# A nanobody against a Pasteurellaceae periplasmic/secreted protein

The surface covered by the nanobody was a patchwork of helices, strands and loops on a periplasmic/secreted protein from Pasteurellaceae. It mixed aromatic and aliphatic side chains with polar and charged ones, more of them acidic than basic.

Target sequence: MKLTHSLMLAMMTLGFALHAHAQPAPHEKGATFQFSTQVSRTVEKDLMTAEVFSRKAGKKLPELKKAVSANLNKVLEQAKQNADIELIAEGISNYADYDQKGKVIGWVAEGRVRLISKNFDAIANILDHLDEEIAITAVDFSVSPEKAAALEDEMTLEIIKQFQHKAEIIQKGLNAQKYTLTEVQLNTPNGYAPHDESRMYALSSAKMATENKLPLEAGKQLINATASGKVVFK

Starting nanobody: QVQLVESGGGLVQAGGSLRLSCAASGFTISTKAMAWFRRAPGKEREFVAAILAKKPLAFYTDSVKGRFTISRDHAKNTVSLQMNSLRPEDTAVYYCATGLRRATAEYWGQGTRVTVSA

A model of the two together, with the target as the first chain:
Amino acid sequence: MKLTHSLMLAMMTLGFALHAHAQPAPHEKGATFQFSTQVSRTVEKDLMTAEVFSRKAGKKLPELKKAVSANLNKVLEQAKQNADIELIAEGISNYADYDQKGKVIGWVAEGRVRLISKNFDAIANILDHLDEEIAITAVDFSVSPEKAAALEDEMTLEIIKQFQHKAEIIQKGLNAQKYTLTEVQLNTPNGYAPHDESRMYALSSAKMATENKLPLEAGKQLINATASGKVVFK
Amino acid sequence: QVQLVESGGGLVQAGGSLRLSCAASGFTISTKAMAWFRRAPGKEREFVAAILAKKPLAFYTDSVKGRFTISRDHAKNTVSLQMNSLRPEDTAVYYCATGLRRATAEYWGQGTRVTVSA
């Protein structure tokens, strides 16, 4: 929300004009302003996540699970050669097909492995050497947790400074002697939402079974922080 | 020693097309993912497109999807960027790159300038 109202708060010890001992109580309540400030940062996405998938269908479930495991183990072996890659294996799932009498007529086994790294080239090399039986279901680029945390700290300090600065400008414009911050709300969104959305989108595209249709990007992400609140000026 | 040499930049009107080329030497492009980056006047370098070394899987920044196409020619050891429906905001020096890490790269070309007039 853009600032449509002004808020008023007092600073701790600033700027008392010392006047007569008696102050009329009713006219000293001050004016309340409600307003918001916003800061934005464009940051480089430094983390790549790739998800790969193996699926086998057939008559004998144990053979299918073994085949899926063997396919994914090739990916794991390649990834272990590079210390920069974090591996998350989610196990093997399966389901059966039934005829009209409830008899099992076939099986499907599936497995997924996620590769996570700041070394894009290392992941790209693994993706380049996947067997044709292994699909790429998602490739996402995001801001790493440690970078996001550092940016959030920096942006929080900056947005608080901007809010206080605007209060000071309003104080000057009103010729007010002091102000009090009565309410301040901070919203510091992180980078998780764009990452989650990219992963869901890539999974949908993977159903089409073409690699050229994955909407992947390595670039920059816009991150916003907002401070909203009320300030009383006297 | 790894060398990347870009060519094909120039002046073009909005809505027009250009094809950039990157000649690689000192390595075979079939062994490394290749990328294009760009730097607009007064801005930092940003990712544009990348392609895997062997698979024809390509990656694009949102602002160029559907307009730009990255491709490679293994016989000529070159990577190309076909830029269609150009806009003034595509004006930049375009760099070929490889050794991709942390939204940056280890090896860079000298760049080729693209100017898109309104």

All structures and outcomes described here were model predictions, not experimental results. Residues are numbered sequentially along each chain, without an antibody numbering scheme. Each mutant was made from, and compared with, the best design so far, called the incumbent. The first incumbent, the starting nanobody, could not be placed reliably on the target.

## p.Phe59Val

The first substitution replaced the aromatic ring of binder Phe59, in the CDR2 loop, with a small branched side chain. The ring's contacts were unknown. For the binder carrying p.Phe59Val, predicted association was disfavored relative to the incumbent. The mutant also lacked a dependable pose, so lost hydrophobic surface was only a possible explanation.

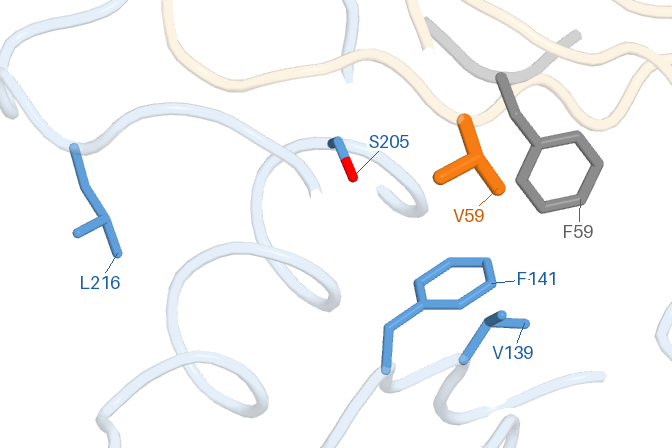
The p.Phe59Val substitution, with the old side chain in gray, the new one in orange, and target Val139, Phe141, Ser205 and Leu216 in blue. Each close-up shows one of several predicted models, with close polar atoms joined by dashes; the text follows the consensus of the predictions, so the two can differ.

## p.Ala53Gly

Binder Ala53, in CDR2 and without established partners, lost its methyl group. Predicted affinity for p.Ala53Gly was compromised. No trustworthy contacts emerged, although glycine may have made the loop more flexible and costlier to order.

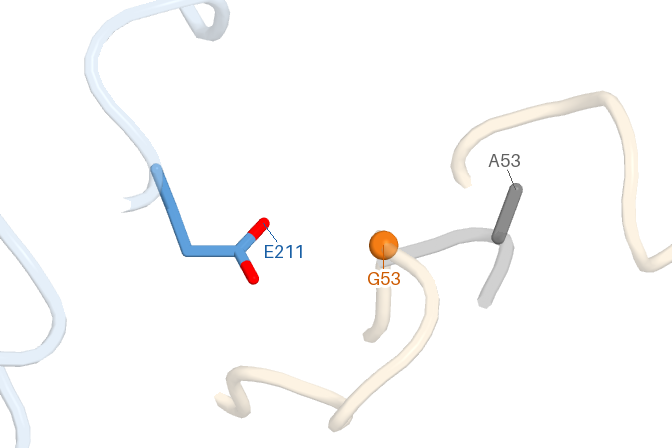
The p.Ala53Gly site and target Glu211, with the old binder laid onto the new pose.

## p.Lys55Arg

At binder Lys55 in CDR2, whose contacts were undefined, an amine gave way to a guanidinium group of the same charge. In the predictions, p.Lys55Arg appeared to compromise binding, and lysine stayed. The mutant's placement was too uncertain to supply a reason.

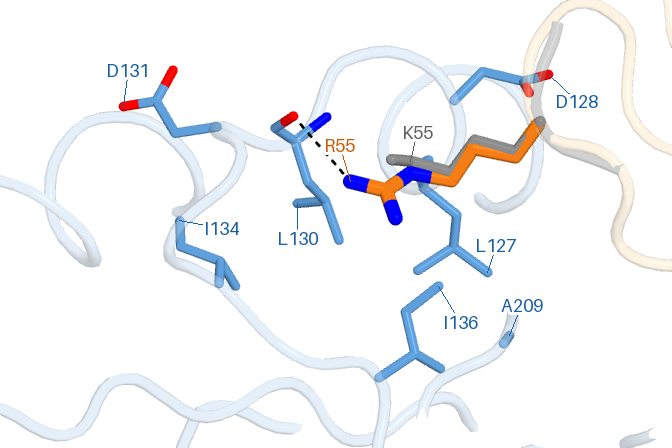
The p.Lys55Arg site with target residues including Leu127, Asp128, Asp131 and Ile136.

## p.Ala58Thr

Binder Ala58, another CDR2 residue with no assignable contacts, acquired a branched, hydroxyl-bearing side chain. Following p.Ala58Thr, the modelled complex was less stable. Branching near the backbone might have disturbed the loop, but there was no reliable structure to support this.

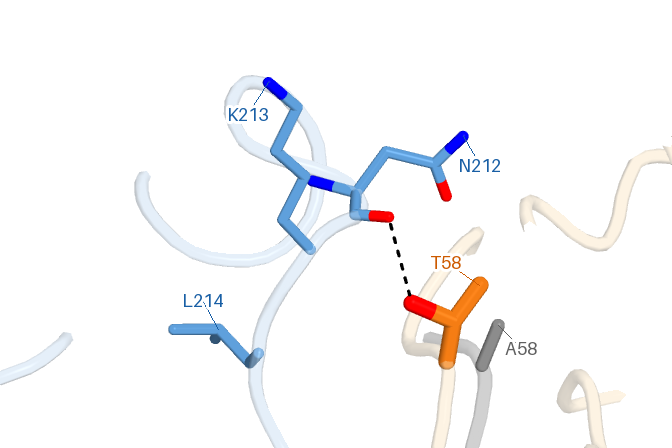
The p.Ala58Thr substitution with target Asn212, Lys213 and Leu214.

## p.Pro56Ala

Alanine replaced binder Pro56 in CDR2, whose partners were likewise unresolved. The p.Pro56Ala mutant was predicted to engage the target less strongly than the incumbent did. Its pose remained doubtful, and opening the proline ring may have removed a useful backbone restraint.

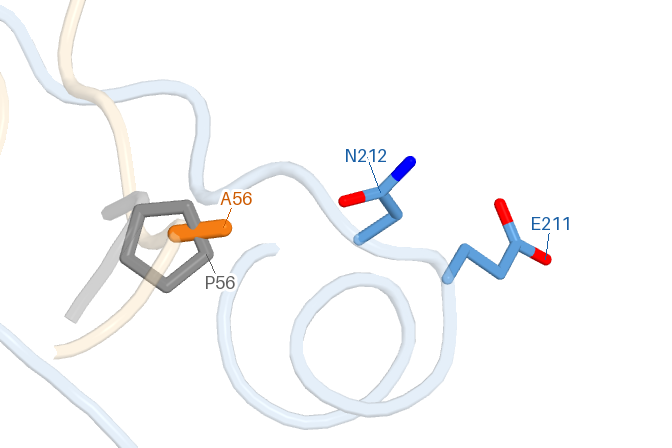
The p.Pro56Ala substitution with target Glu211 and Asn212.

## p.Leu52Phe

Binder Leu52, in CDR2 and without a defined place on the target, was exchanged for a larger, aromatic residue. With p.Leu52Phe, computed association was disfavored relative to the incumbent. No credible interface resulted, though a rigid ring may have fitted less readily than leucine.

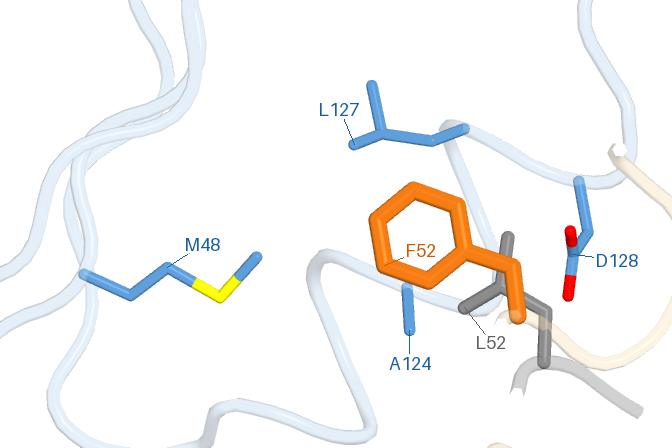
The p.Leu52Phe site with target Met48, Ala124, Leu127 and Asp128.

## p.Leu52Arg

The same binder leucine was next changed to a long, positively charged residue. Modelled affinity for p.Leu52Arg was reduced, again without a secure pose. Together, the two substitutions suggested a preference for a medium-sized aliphatic side chain here.

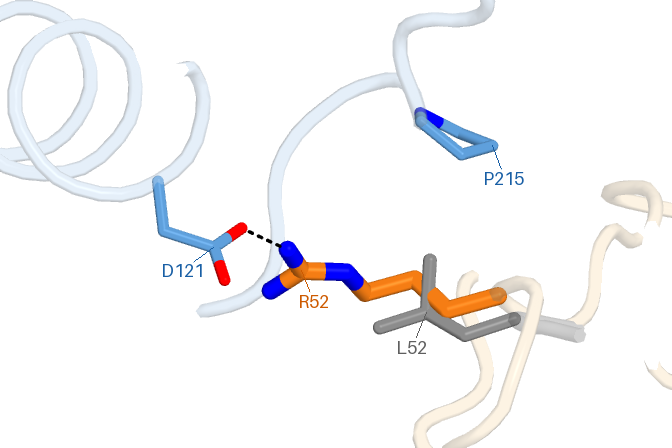
The p.Leu52Arg site and target Asp121 and Pro215, with the old binder laid onto the new pose.

## p.Leu57Glu

An acidic side chain replaced binder Leu57 in CDR2, for which no contacts could be assigned. By computation, p.Leu57Glu appeared to compromise binding, and the starting design remained the incumbent. The mutant's contacts were equally obscure, but a carboxylate could have sacrificed hydrophobic packing or been repelled by target acids.

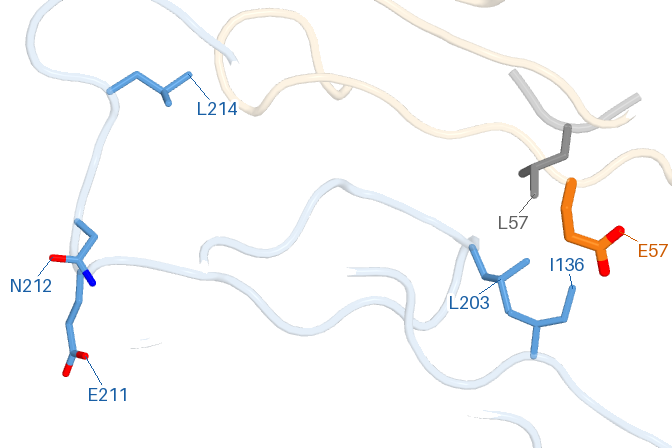
The p.Leu57Glu site with target residues including Ile136, Glu211 and Leu214.

## p.Arg102Asp

The charge was reversed at binder Arg102, a CDR3 residue next to Arg101 with no known partners. Following p.Arg102Asp, the complex was predicted to be far more stable, and this mutant became the incumbent.

The nanobody now took a well-defined pose, in which its Asp102 formed a backbone-to-backbone hydrogen bond with target Lys118. Such a bond does not require aspartate, so it could not alone explain the gain. Plausibly, reducing the positive charge of CDR3 eased its approach to that lysine, or the shorter side chain let the loop settle differently.

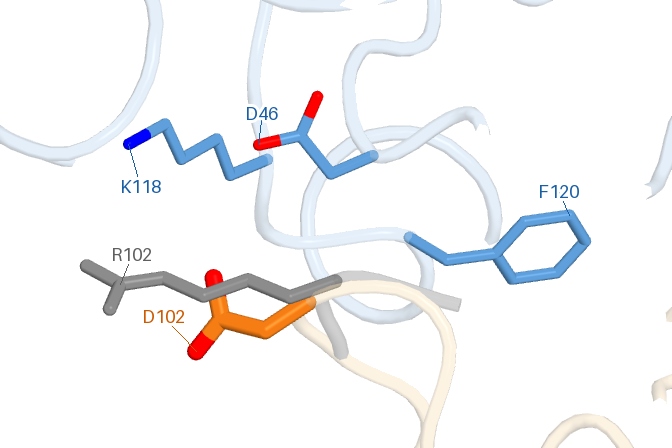
The p.Arg102Asp substitution with target Asp46, Lys118 and Phe120.

## p.Lys55Trp

With Asp102 carried forward, tryptophan replaced binder Lys55 in CDR2. The lysine had rested against target Leu127 and Asp128, its backbone hydrogen-bonded to the latter. The p.Lys55Trp mutant was predicted to engage the target far less strongly than the incumbent did, and was dropped. It could no longer be placed reliably, perhaps because a bulky, neutral indole suited this acidic stretch of helix less well than a flexible cation.

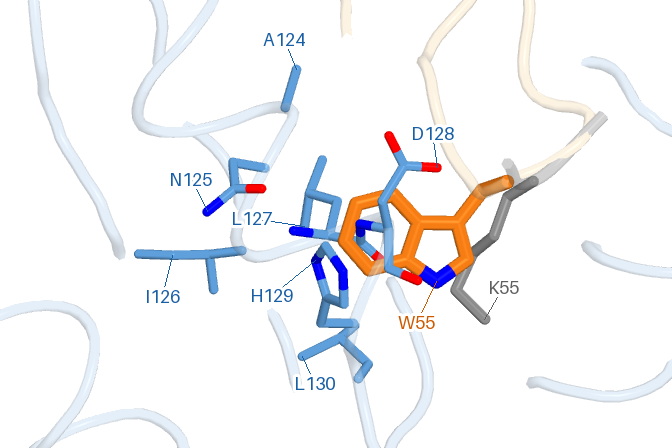
The p.Lys55Trp mutant laid onto the earlier design's pose, with target residues Ala124 through Leu130.

## p.Pro56Gly

Glycine replaced binder Pro56, which had touched target Asn212 and hydrogen-bonded to it through the CDR2 backbone. For the binder carrying p.Pro56Gly, predicted association was strongly disfavored relative to the incumbent. The defined pose was lost. As with alanine earlier, a likely cause was the absence of proline's rigidity, and perhaps of its packing surface.

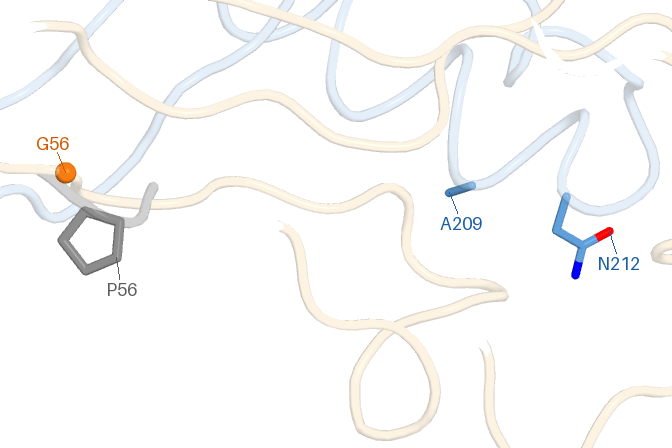
The p.Pro56Gly substitution with target Ala209 and Asn212.

## p.Lys55Arg in the Asp102 background

Arginine again replaced binder Lys55, which in this incumbent lay against target Leu127 and Asp128 and made a backbone hydrogen bond to Asp128. Predicted affinity for p.Lys55Arg was improved, and the double mutant became the incumbent.

Arg55 kept the backbone bond, hydrogen-bonded to the main chain of target Leu127, and packed against target Asp128, Ile136 and Glu211, forming a salt bridge with the glutamate. Elsewhere, binder Leu52 gained contact with target Leu127, binder Glu46 met target Lys220, and the backbone of binder Phe47 bonded to target Glu44.

Arginine's reach and multiple hydrogen-bond donors probably let it link the target's helix and loop. The same substitution had been unfavorable in the starting design, suggesting that its benefit depended on the pose obtained with Asp102.

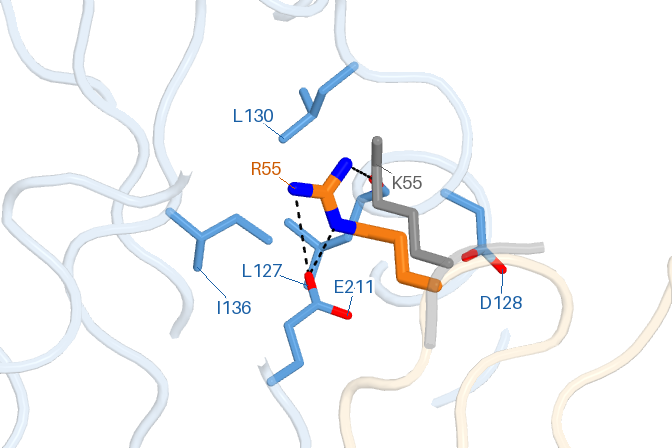
The p.Lys55Arg substitution with target Leu127, Asp128, Leu130, Ile136 and Glu211.

## p.Leu100Pro

Proline replaced binder Leu100 in CDR3. The leucine had leaned on target Phe120, while its backbone hydrogen-bonded with the backbones of target Phe120 and Asp121. In the model, p.Leu100Pro appeared to compromise binding severely, and leucine was kept. No convincing pose remained. Proline lacks an amide hydrogen and restricts the main chain, so it may have broken this backbone pairing.

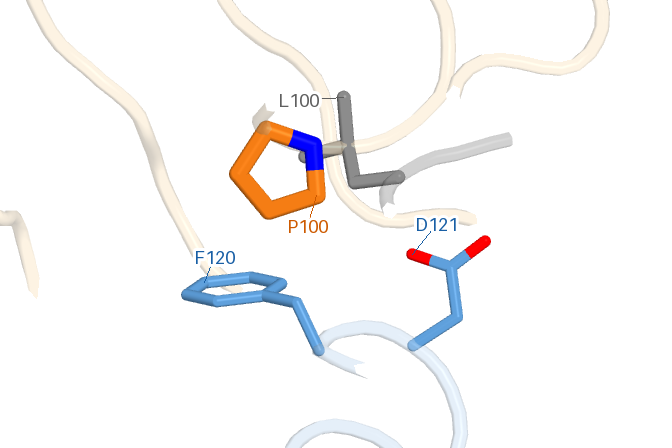
The p.Leu100Pro mutant laid onto the earlier design's pose, with target Phe120 and Asp121.

## p.Leu100Lys

Binder Leu100, with the same contacts to target Phe120 and Asp121, was changed to lysine. Following p.Leu100Lys, the computed complex was far less stable, and the incumbent stood. The mutant's orientation was uncertain. Because lysine retains an ordinary backbone, the result implied that leucine's hydrophobic fit against the target ring also mattered.

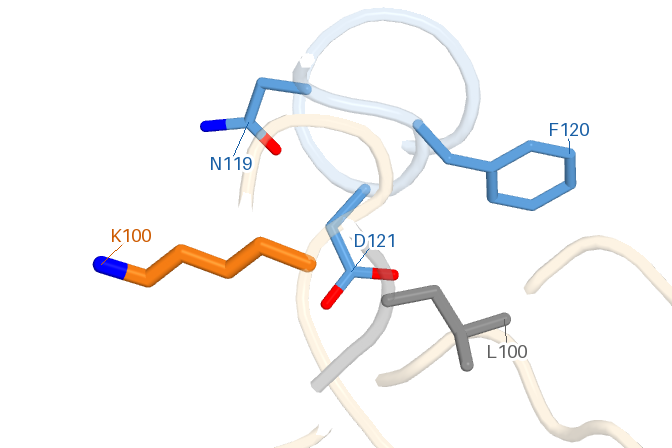
The p.Leu100Lys mutant laid onto the earlier design's pose, with target Asn119, Phe120 and Asp121.

## p.Ala33Lys

Lysine replaced binder Ala33 in CDR1, which had also touched target Phe120. The p.Ala33Lys mutant was predicted to engage the target far less strongly than the incumbent did, and was discarded. It had no dependable pose. A long, charged side chain probably could not occupy the space left for a methyl group beside the ring.

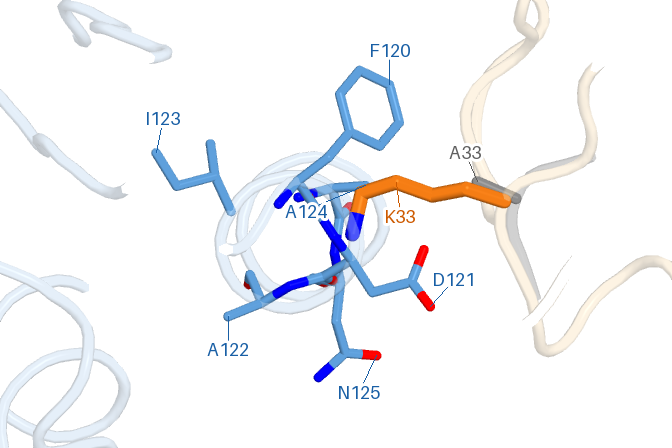
The p.Ala33Lys mutant laid onto the earlier design's pose, with target residues Phe120 through Asn125.

## The final design: p.Lys55Arg/p.Arg102Asp

The best design overall carried p.Lys55Arg/p.Arg102Asp. Its predicted binding was far better than that of the starting nanobody, and its interface was modelled with confidence.

Final sequence: QVQLVESGGGLVQAGGSLRLSCAASGFTISTKAMAWFRRAPGKEREFVAAILAKRPLAFYTDSVKGRFTISRDHAKNTVSLQMNSLRPEDTAVYYCATGLRDATAEYWGQGTRVTVSA

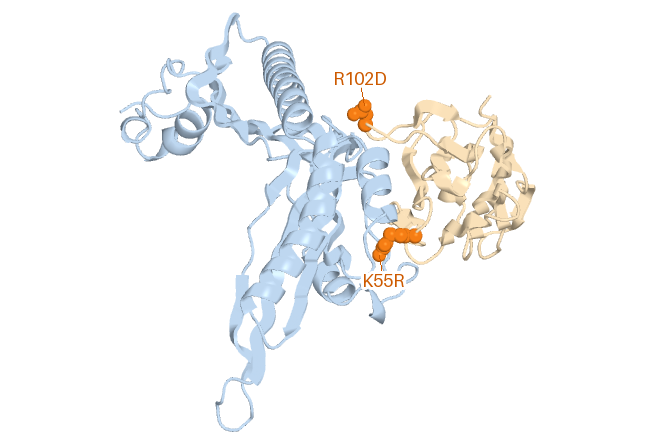
The whole final complex, with the target in pale blue, the binder in pale orange, and the substituted side chains Arg55 and Asp102 as orange spheres.

## What this target wants from a binder

The predictions favored a nonpolar cluster around target Phe120, supplied by binder Ala33, Leu52, Phe59 and Leu100. The preferred side chains were small at position 33, aliphatic at 52 and 100, and aromatic at 59, which also reached target Val139, Phe141 and Leu216. Binder Leu57 added packing against that leucine, and proline was preferred at position 56.

Polar contacts surrounded this cluster. The backbone of binder residues 53 to 55 hydrogen-bonded to target Asp128, CDR3 paired with the target backbone at Lys118, Phe120 and Asp121, and framework Tyr60 did so at target Ala218. Binder Lys32, Glu46, Arg55 and Arg101 formed salt bridges with target Asp121, Lys220, Glu211 and Asp84, respectively, although of these binder positions only 55 was varied.

Above all, the models favored aspartate over arginine at binder position 102 and, with that in place, arginine at 55. They disfavored charges at 33, 52, 57 and 100, aromatic bulk at 52 and 55, proline at 100, valine at 59, threonine at 58, and a looser backbone at 53 or 56. The preferences at 52, 53 and 57 to 59 were less certain, because those positions were varied only before the nanobody had a defined pose.